Client: The target is the Pseudomonas acyl carrier protein AcpXL: MSASVTEICIESEVIKLLSGYFSTIQRKISRHSRLVEDLNLDSVDVVEIIMIVDEAFNVELPSHEVEAWRSVVDIIHSVEAARGA

The starting binder is a nanobody, numbered sequentially: QVQLVEYGGGSVQAGGYLRLSCVASGSTSDIIAMGWYRQAPGKERELVASIIGNWIKYYADSVKGRFTISRDNAKNTVYLQMNSLKPEDTAVYYCAALVLRRRIREYWGQGTQVTVSS

Computed backbone of the complex, before any changes:
């Protein structure tokens, strides 16, 4: 029941936000991009991403999910869950 | 309400080492990141190192290769191992914690002095 048009829109919005944050990087960002290994993010970058996502979607991100983020799909799932709550 | 207490500051000669630790207490369940800032006299406070969870880290360029940040498994204590210390590392070092509830909030320790003599 969770797969929907809304879920697809959230994925594209998250990827747009991250692509804007990384506008100086020539690398494509996809749902499978790993935050550290593929995008070379550090902890400062991740904190900024949390703030950008929180503001764009006006959602409350659980701290235990944020600490476990490894790839873009994890961010997408956290936003989907927060909107569905 | 998070309280942070730093340990391990002091005076050493250049080339020496120190290990700082910071213990968080209170409402610690929503701490997403811990880290270390420093402020030398007449300078702005700067981020030295930070860690999210147990593995995503940041280091300032001036300390890369010399300083190591780590966090215990309970995630209430953060450490800064400082090797090959230089006089330029002299500063008050502050522990900080970022708490994510609705918004990110920052909590700070009182600071500990590190002095490196040439």
């Amino acid at each position: 029941m969770s797969a929907s048009v809304t879920e697809i829109c959230i994925e594209s919005e998250v990827i747009k936000l991250l692509s804007g944050y990384f506008s100086t990087i020539q690398r494509k960002i996809s749902r499978h991009s790993r935050l550290v290994e593929d995008l070379n993010l550090d902890s400062v970058d991740v904190v900024e991403i949390i703030m950008i996502v929180d503001e764009a979607f006006n959602v409350e991100l659980p701290s235990h999910e944020v600490e476990a983020w490894r790839s873009v799909v994890d961010i997408i799932h956290s936003v989907e869950a927060a909107r569905g709550a | 309400q998070v309280q942070l207490v730093e340990y391990g500051g002091g005076s050493v000669q250049a080339g020496g080492y120190l290990r700082l630790s910071c213990v968080a207490s209170g409402s610690t369940s929503d701490i997403i990141a811990m880290g270390w800032y420093r402020q030398a006299p007449g300078k702005e406070r700067e981020l030295v190192a930070s860690i999210i969870g147990n593995w995503i880290k940041y280091y300032a360029d001036s300390v890369k290769g010399r300083f190591t940040i780590s966090r215990d498994n309970a995630k209430n204590t953060v450490y800064l191992q400082m090797n090959s210390l230089k006089p330029e590392d002299t500063a008050v070092y502050y522990c900080a914690a970022l708490v994510l509830r609705r918004r990110i909030r920052e909590y700070w320790g009182q600071g500990t002095q590190v002095t490196v003599s040439s």

Consultant: Every structure and binding outcome here is a computed prediction, not a measurement.

Client: The binder's Glu106, in CDR3, has no steady contact with the target. Would p.Glu106Gln be a gain or a loss for binding?

Consultant: Neither, by prediction. Gln makes no steady contact either, so the charge here seems unimportant. The starting design remains our template, the best so far.

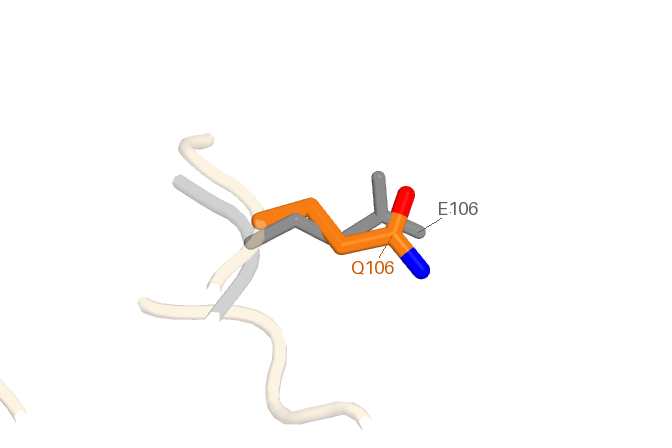
The p.Glu106Gln site, with no target residue near enough to draw; close-ups show the old side chain in gray, the new in orange and target residues in blue. The close-ups each come from a single predicted structure, whose polar contacts are dashed; the discussion ignores those that don't recur across predictions.

Client: Ile56 in CDR2 rests against the target's Val36, Asp42, Ser43 and Val46. Does p.Ile56Asn strengthen or weaken the complex?

Consultant: It is predicted to weaken it, so the template stands. Asn stays by Asp42 and hydrogen-bonds to the Ser43 backbone, but loses both valines. Although the binder's Ile52 picks up target Val47, the lost hydrophobic contact probably outweighs these gains.

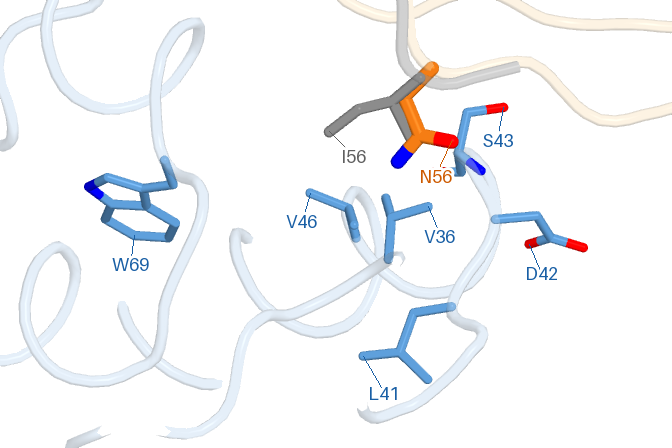
p.Ile56Asn beside target Val36, Asp42, Ser43 and Val46.

Client: Arg103 in CDR3 has no lasting target contact. What happens to binding in the p.Arg103Gly variant?

Consultant: It likely goes up, and this variant becomes the template. Gly only grazes the target's Asp54, while the backbone of binder Ser29 gains a hydrogen bond to target Ser63. Glycine may let the loop settle more comfortably, though the contacts don't establish that.

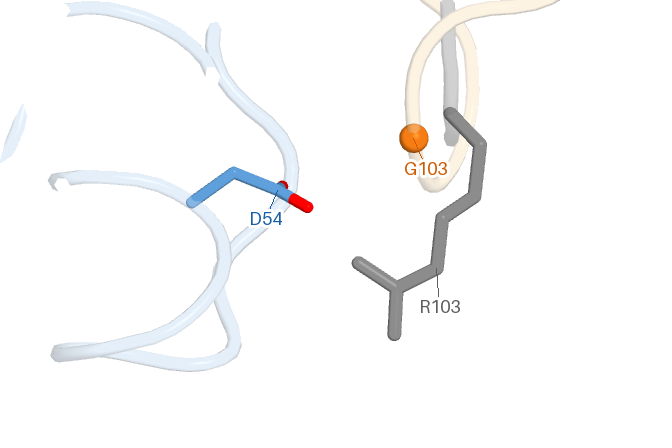
p.Arg103Gly near target Asp54.

Client: Ile32 in CDR1 lies against the target's Ser63 and Glu67. Suppose p.Ile32His were introduced. What would happen to binding?

Consultant: It would likely improve, so His32 joins Gly103 in the template. His keeps the Ser63 contact and hydrogen-bonds to the target's Leu61 backbone, and binder Arg101 forms a salt bridge with target Glu60. These polar links seem to outweigh the contacts that binder Ile56 loses with Val36 and binder Leu100 with Leu61.

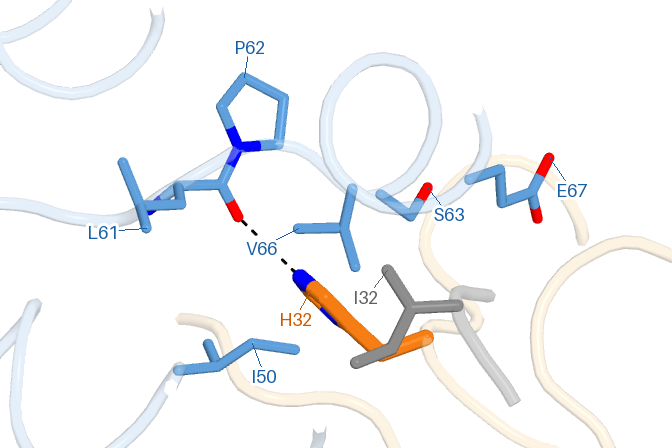
p.Ile32His with target Leu61, Ser63 and Glu67.

Client: Lys57 in CDR2 shares a backbone-to-backbone hydrogen bond with the target's Ser43. Your verdict on p.Lys57Leu: tighter, looser or the same?

Consultant: Much looser, in prediction, with no reliable binding arrangement emerging. Leu has the same backbone groups, so that bond doesn't explain it. Lysine's charge may suit this acidic target, or its side chain may support the loop. Lys stays.

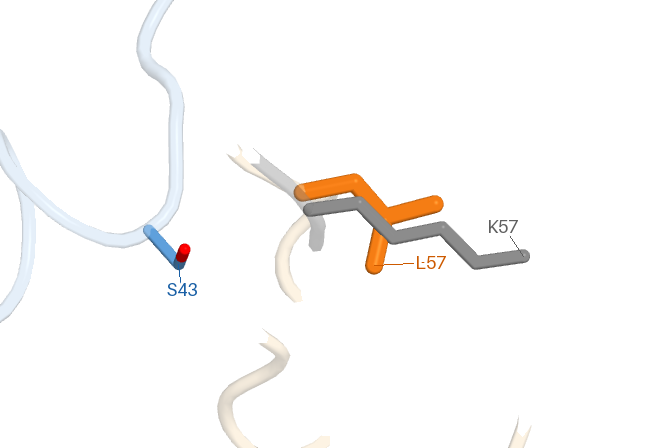
p.Lys57Leu overlaid on the template's pose, beside target Ser43.

Client: Ile52 in CDR2 nestles against the target's Ser43, Val46 and Glu67. Would p.Ile52Asp be a gain or a loss?

Consultant: A large predicted loss, and the complex can no longer be modelled with confidence. Asp removes a hydrophobic contact with Val46 and brings negative charge near Glu67, and either could be costly. We keep Ile.

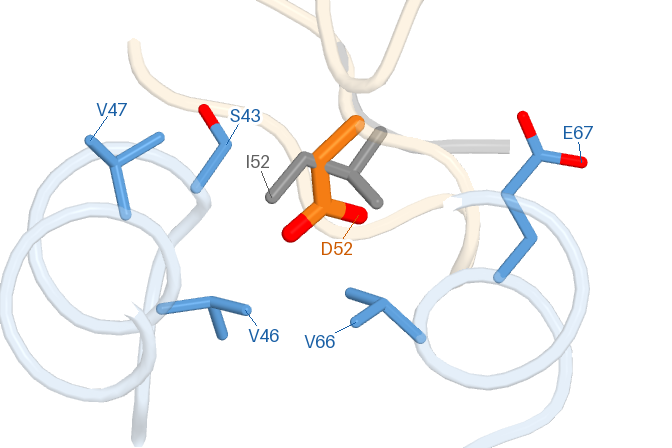
p.Ile52Asp overlaid on the template's pose, among target Ser43, Val46 and Glu67.

Client: The template's His32 bonds to the target's Leu61 backbone and touches Ser63. Does p.His32Tyr strengthen or weaken the complex?

Consultant: It weakens it greatly in the model, so His stays. Tyr lies against the target's Ile50, Ser63 and Val66, but the Leu61 bond disappears, as does the bridge from binder Arg101 to target Glu60. Like Ile, Tyr misses that bond, and its bulk may also displace neighbors.

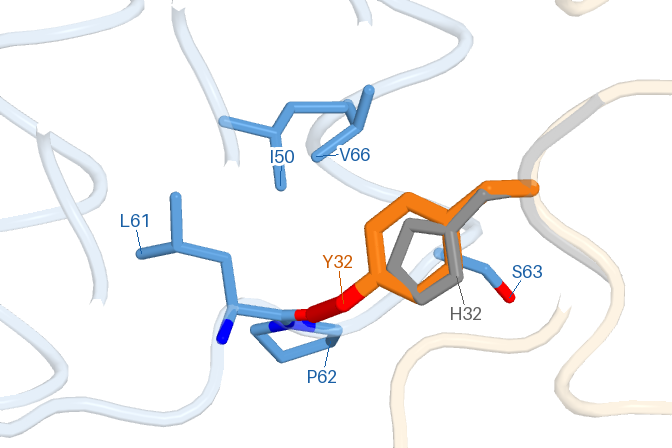
p.His32Tyr among target Ile50, Leu61, Ser63 and Val66.

Client: Ser29 in CDR1 hydrogen-bonds through its backbone to the target's Ser63. What happens to binding with p.Ser29Asn?

Consultant: It likely stays put, and so does the template. Asn makes the same bond, which presumably needs no particular side chain.

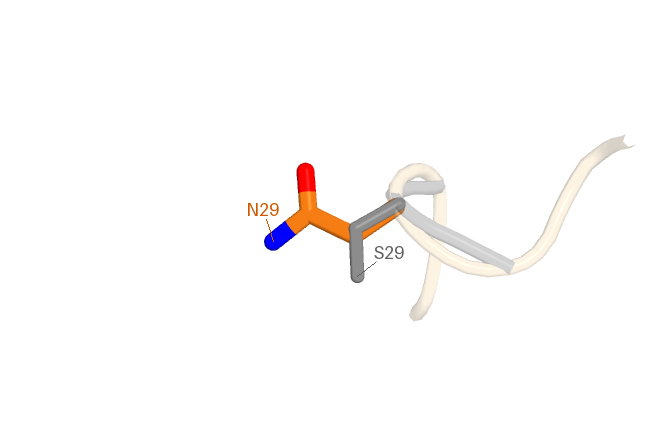
The p.Ser29Asn site, with no target residue near enough to draw.

Client: Ile51 in CDR2 only brushes the target's Ser43. Suppose we introduce p.Ile51Met?

Consultant: Probably little change in predicted binding. Met brushes Ser43 just as lightly, so exchanging these hydrophobic residues seems to offer the target nothing new. The template keeps Ile.

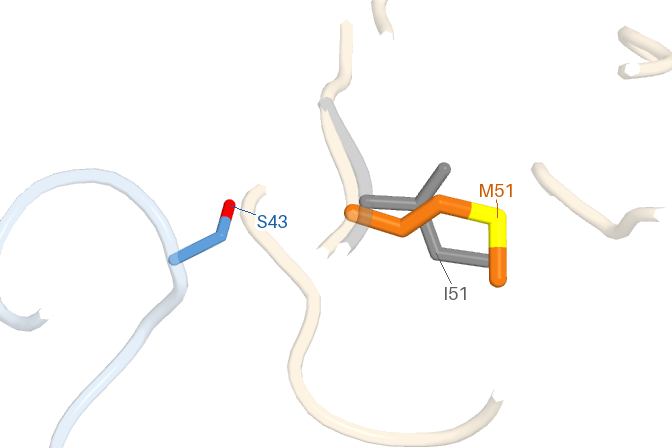
p.Ile51Met near target Ser43.

Client: Tyr58 in CDR2 covers the target's Asp42 and Val44, and its backbone bonds to Ser43. Is p.Tyr58Gln tighter, looser or the same?

Consultant: Far looser, as modelled. Gln still touches Asp42 and Val44 and bonds to the Val44 backbone. However, backbone bonds to Ser43 vanish from binder positions 50, 57 and 58, and binder Leu98 loses target Val47. The aromatic ring probably holds this stretch in place, so Tyr stays.

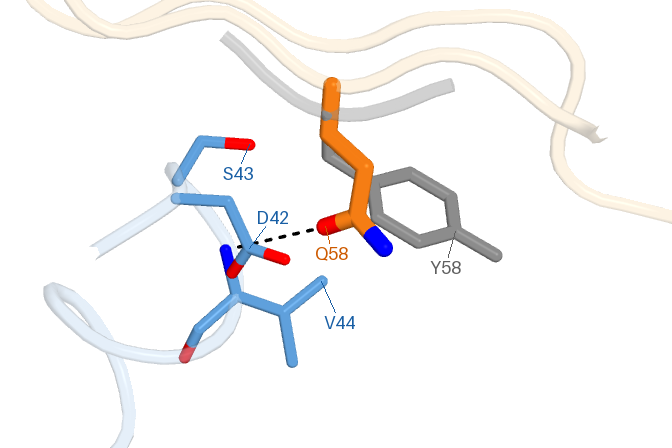
p.Tyr58Gln with target Asp42, Ser43 and Val44.

Client: Back to the binder's Ile52, against target Ser43, Val46 and Glu67. Would p.Ile52Gly be a gain or a loss?

Consultant: A large loss is predicted, with no dependable placement on the target, so Ile remains. Gly adds no charge yet fares like Asp, which suggests that losing the hydrophobic side chain is damaging enough.

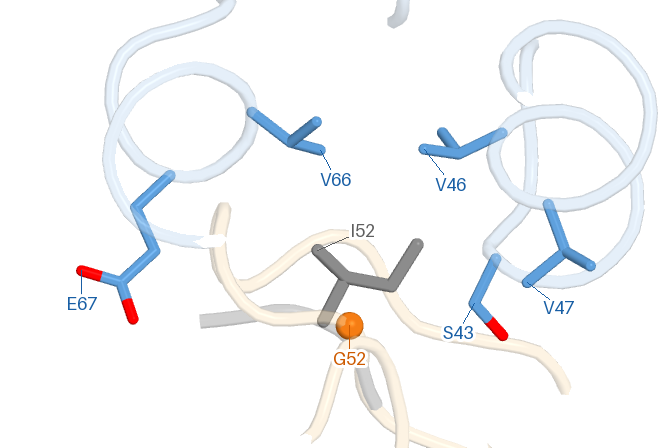
p.Ile52Gly with target Ser43, Val46 and Glu67.

Client: Gly53 in CDR2 makes only glancing contact with the target's Glu67. Does p.Gly53Arg strengthen or weaken the complex?

Consultant: It is expected to weaken it sharply, and no convincing complex emerges. Arg could in principle pair with Glu67, but there may be no room, or the loop may need a backbone shape that favors glycine. Gly stays.

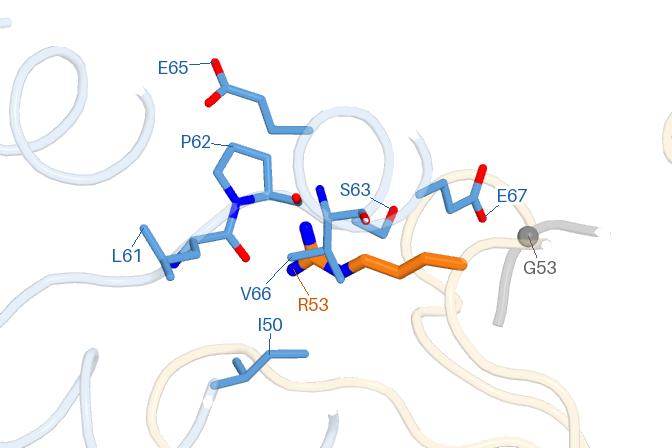
p.Gly53Arg overlaid on the template's pose, near target Ile50, Ser63, Val66 and Glu67.

Client: Arg102 in CDR3 bonds through its backbone to the target's Glu60. What happens to binding in the p.Arg102Tyr variant?

Consultant: It likely holds steady. Tyr preserves the backbone bond, and binder His32 gains contact with target Ile50, to no clear benefit. The charge at 102 appears dispensable, and the template is unchanged.

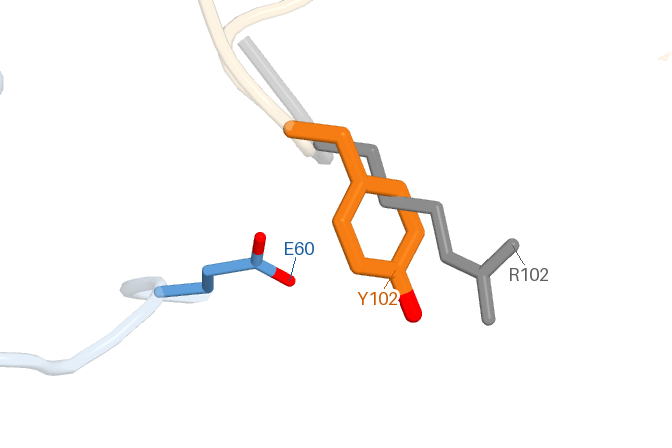
p.Arg102Tyr beside target Glu60.

Client: Suppose the binder's Ser29, with its backbone bond to target Ser63, underwent p.Ser29Gly. What would binding do?

Consultant: Probably very little, by prediction, so we keep Ser. The bond survives with Gly as with Asn, supporting the idea that the backbone does the work.

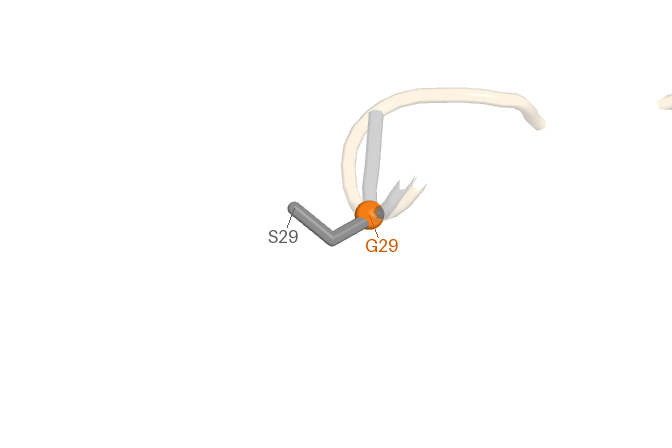
The p.Ser29Gly site, with no target residue within drawing range.

Client: The template's Ile56 now touches target Asp42, Ser43 and Val46. Give a verdict on p.Ile56Phe: tighter, looser or the same?

Consultant: Tighter, in prediction, and Phe56 enters the template. The ring gives up Asp42, keeps Ser43 and Val46, and reaches the target's Leu35, Val36 and Trp69. It seems to fill a hydrophobic patch that Ile covers only partly and polar Asn suits poorly.

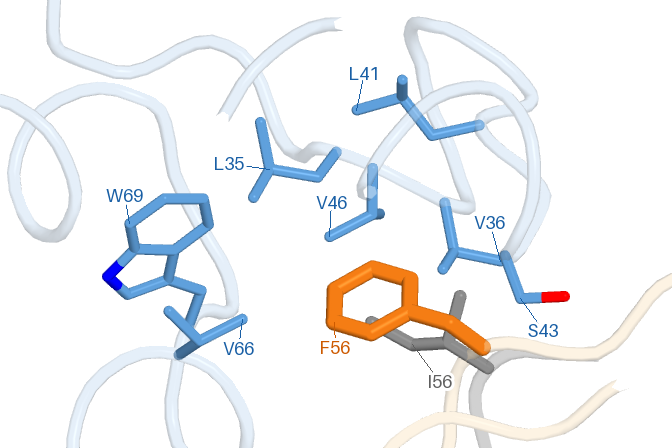
p.Ile56Phe among target Leu35, Val36, Ser43, Val46 and Trp69.

Client: Again the binder's Gly53, which skims target Glu67. Would p.Gly53His be a gain or a loss?

Consultant: A large predicted loss, leaving the binder's position uncertain. His and Arg differ in shape and charge yet fare alike, pointing to tight space or a backbone preference for glycine. The template keeps Gly.

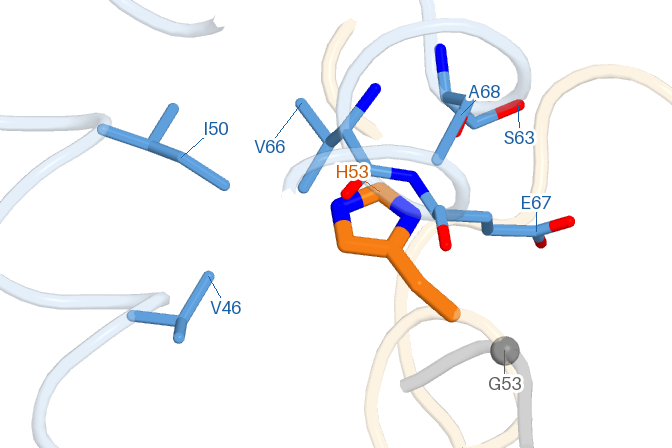
p.Gly53His overlaid on the template's pose, near target Val46, Ser63, Val66 and Glu67.

Client: Trp55 in CDR2 leans on the target's Arg70. Does p.Trp55Ala strengthen or weaken the complex?

Consultant: Neither, according to the prediction. Ala barely reaches the target's Val36 and Arg70, so the large ring apparently contributes little. Trp stays in the template.

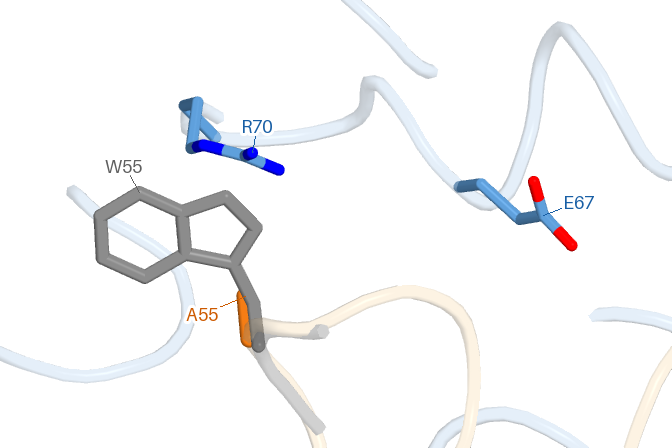
p.Trp55Ala near target Glu67 and Arg70.

Client: Which design is best overall?

Consultant: The one carrying p.Ile32His, p.Ile56Phe and p.Arg103Gly. It has a confidently modelled interface and is predicted to bind far better than the start.

Its sequence is: QVQLVEYGGGSVQAGGYLRLSCVASGSTSDIHAMGWYRQAPGKERELVASIIGNWFKYYADSVKGRFTISRDNAKNTVYLQMNSLKPEDTAVYYCAALVLRRGIREYWGQGTQVTVSS

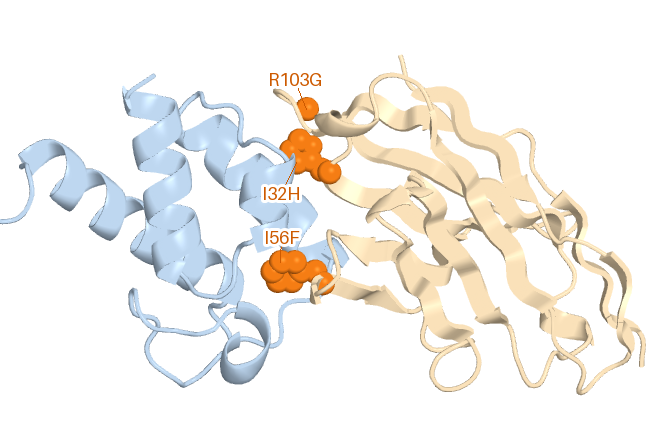
The final complex, with the target in pale blue, the binder in pale orange and the side chains that differ from the start as orange spheres.

Client: So what does this target want from a binder?

Consultant: The predictions favor a CDR2 that pairs hydrophobic side chains with hydrogen bonds. Binder Phe56 covers the target's Leu35, Val36, Val46 and Trp69, Ile52 meets Val46, and Tyr58 lies over Asp42 and Val44. Binder Ser50, Lys57 and Tyr58 all bond to target Ser43.

In CDR1, they favor His32, which bonds to the target's Leu61 backbone, while binder positions 29 and 31 offer backbone bonds to Ser63. In CDR3 they favor Gly103. That loop's Leu98, Leu100 and Ile104 cover target Val47, Ile50 and Met51, and framework Arg71 pairs with target Glu67, though no variant tests those residues.

Binder positions 29, 51, 55, 102 and 106 tolerate the mutations tried. The predictions argue against bulk at 53, losing the hydrophobic side chain at 52 or 56, Tyr at 32, Leu at 57 and giving up the aromatic ring at 58.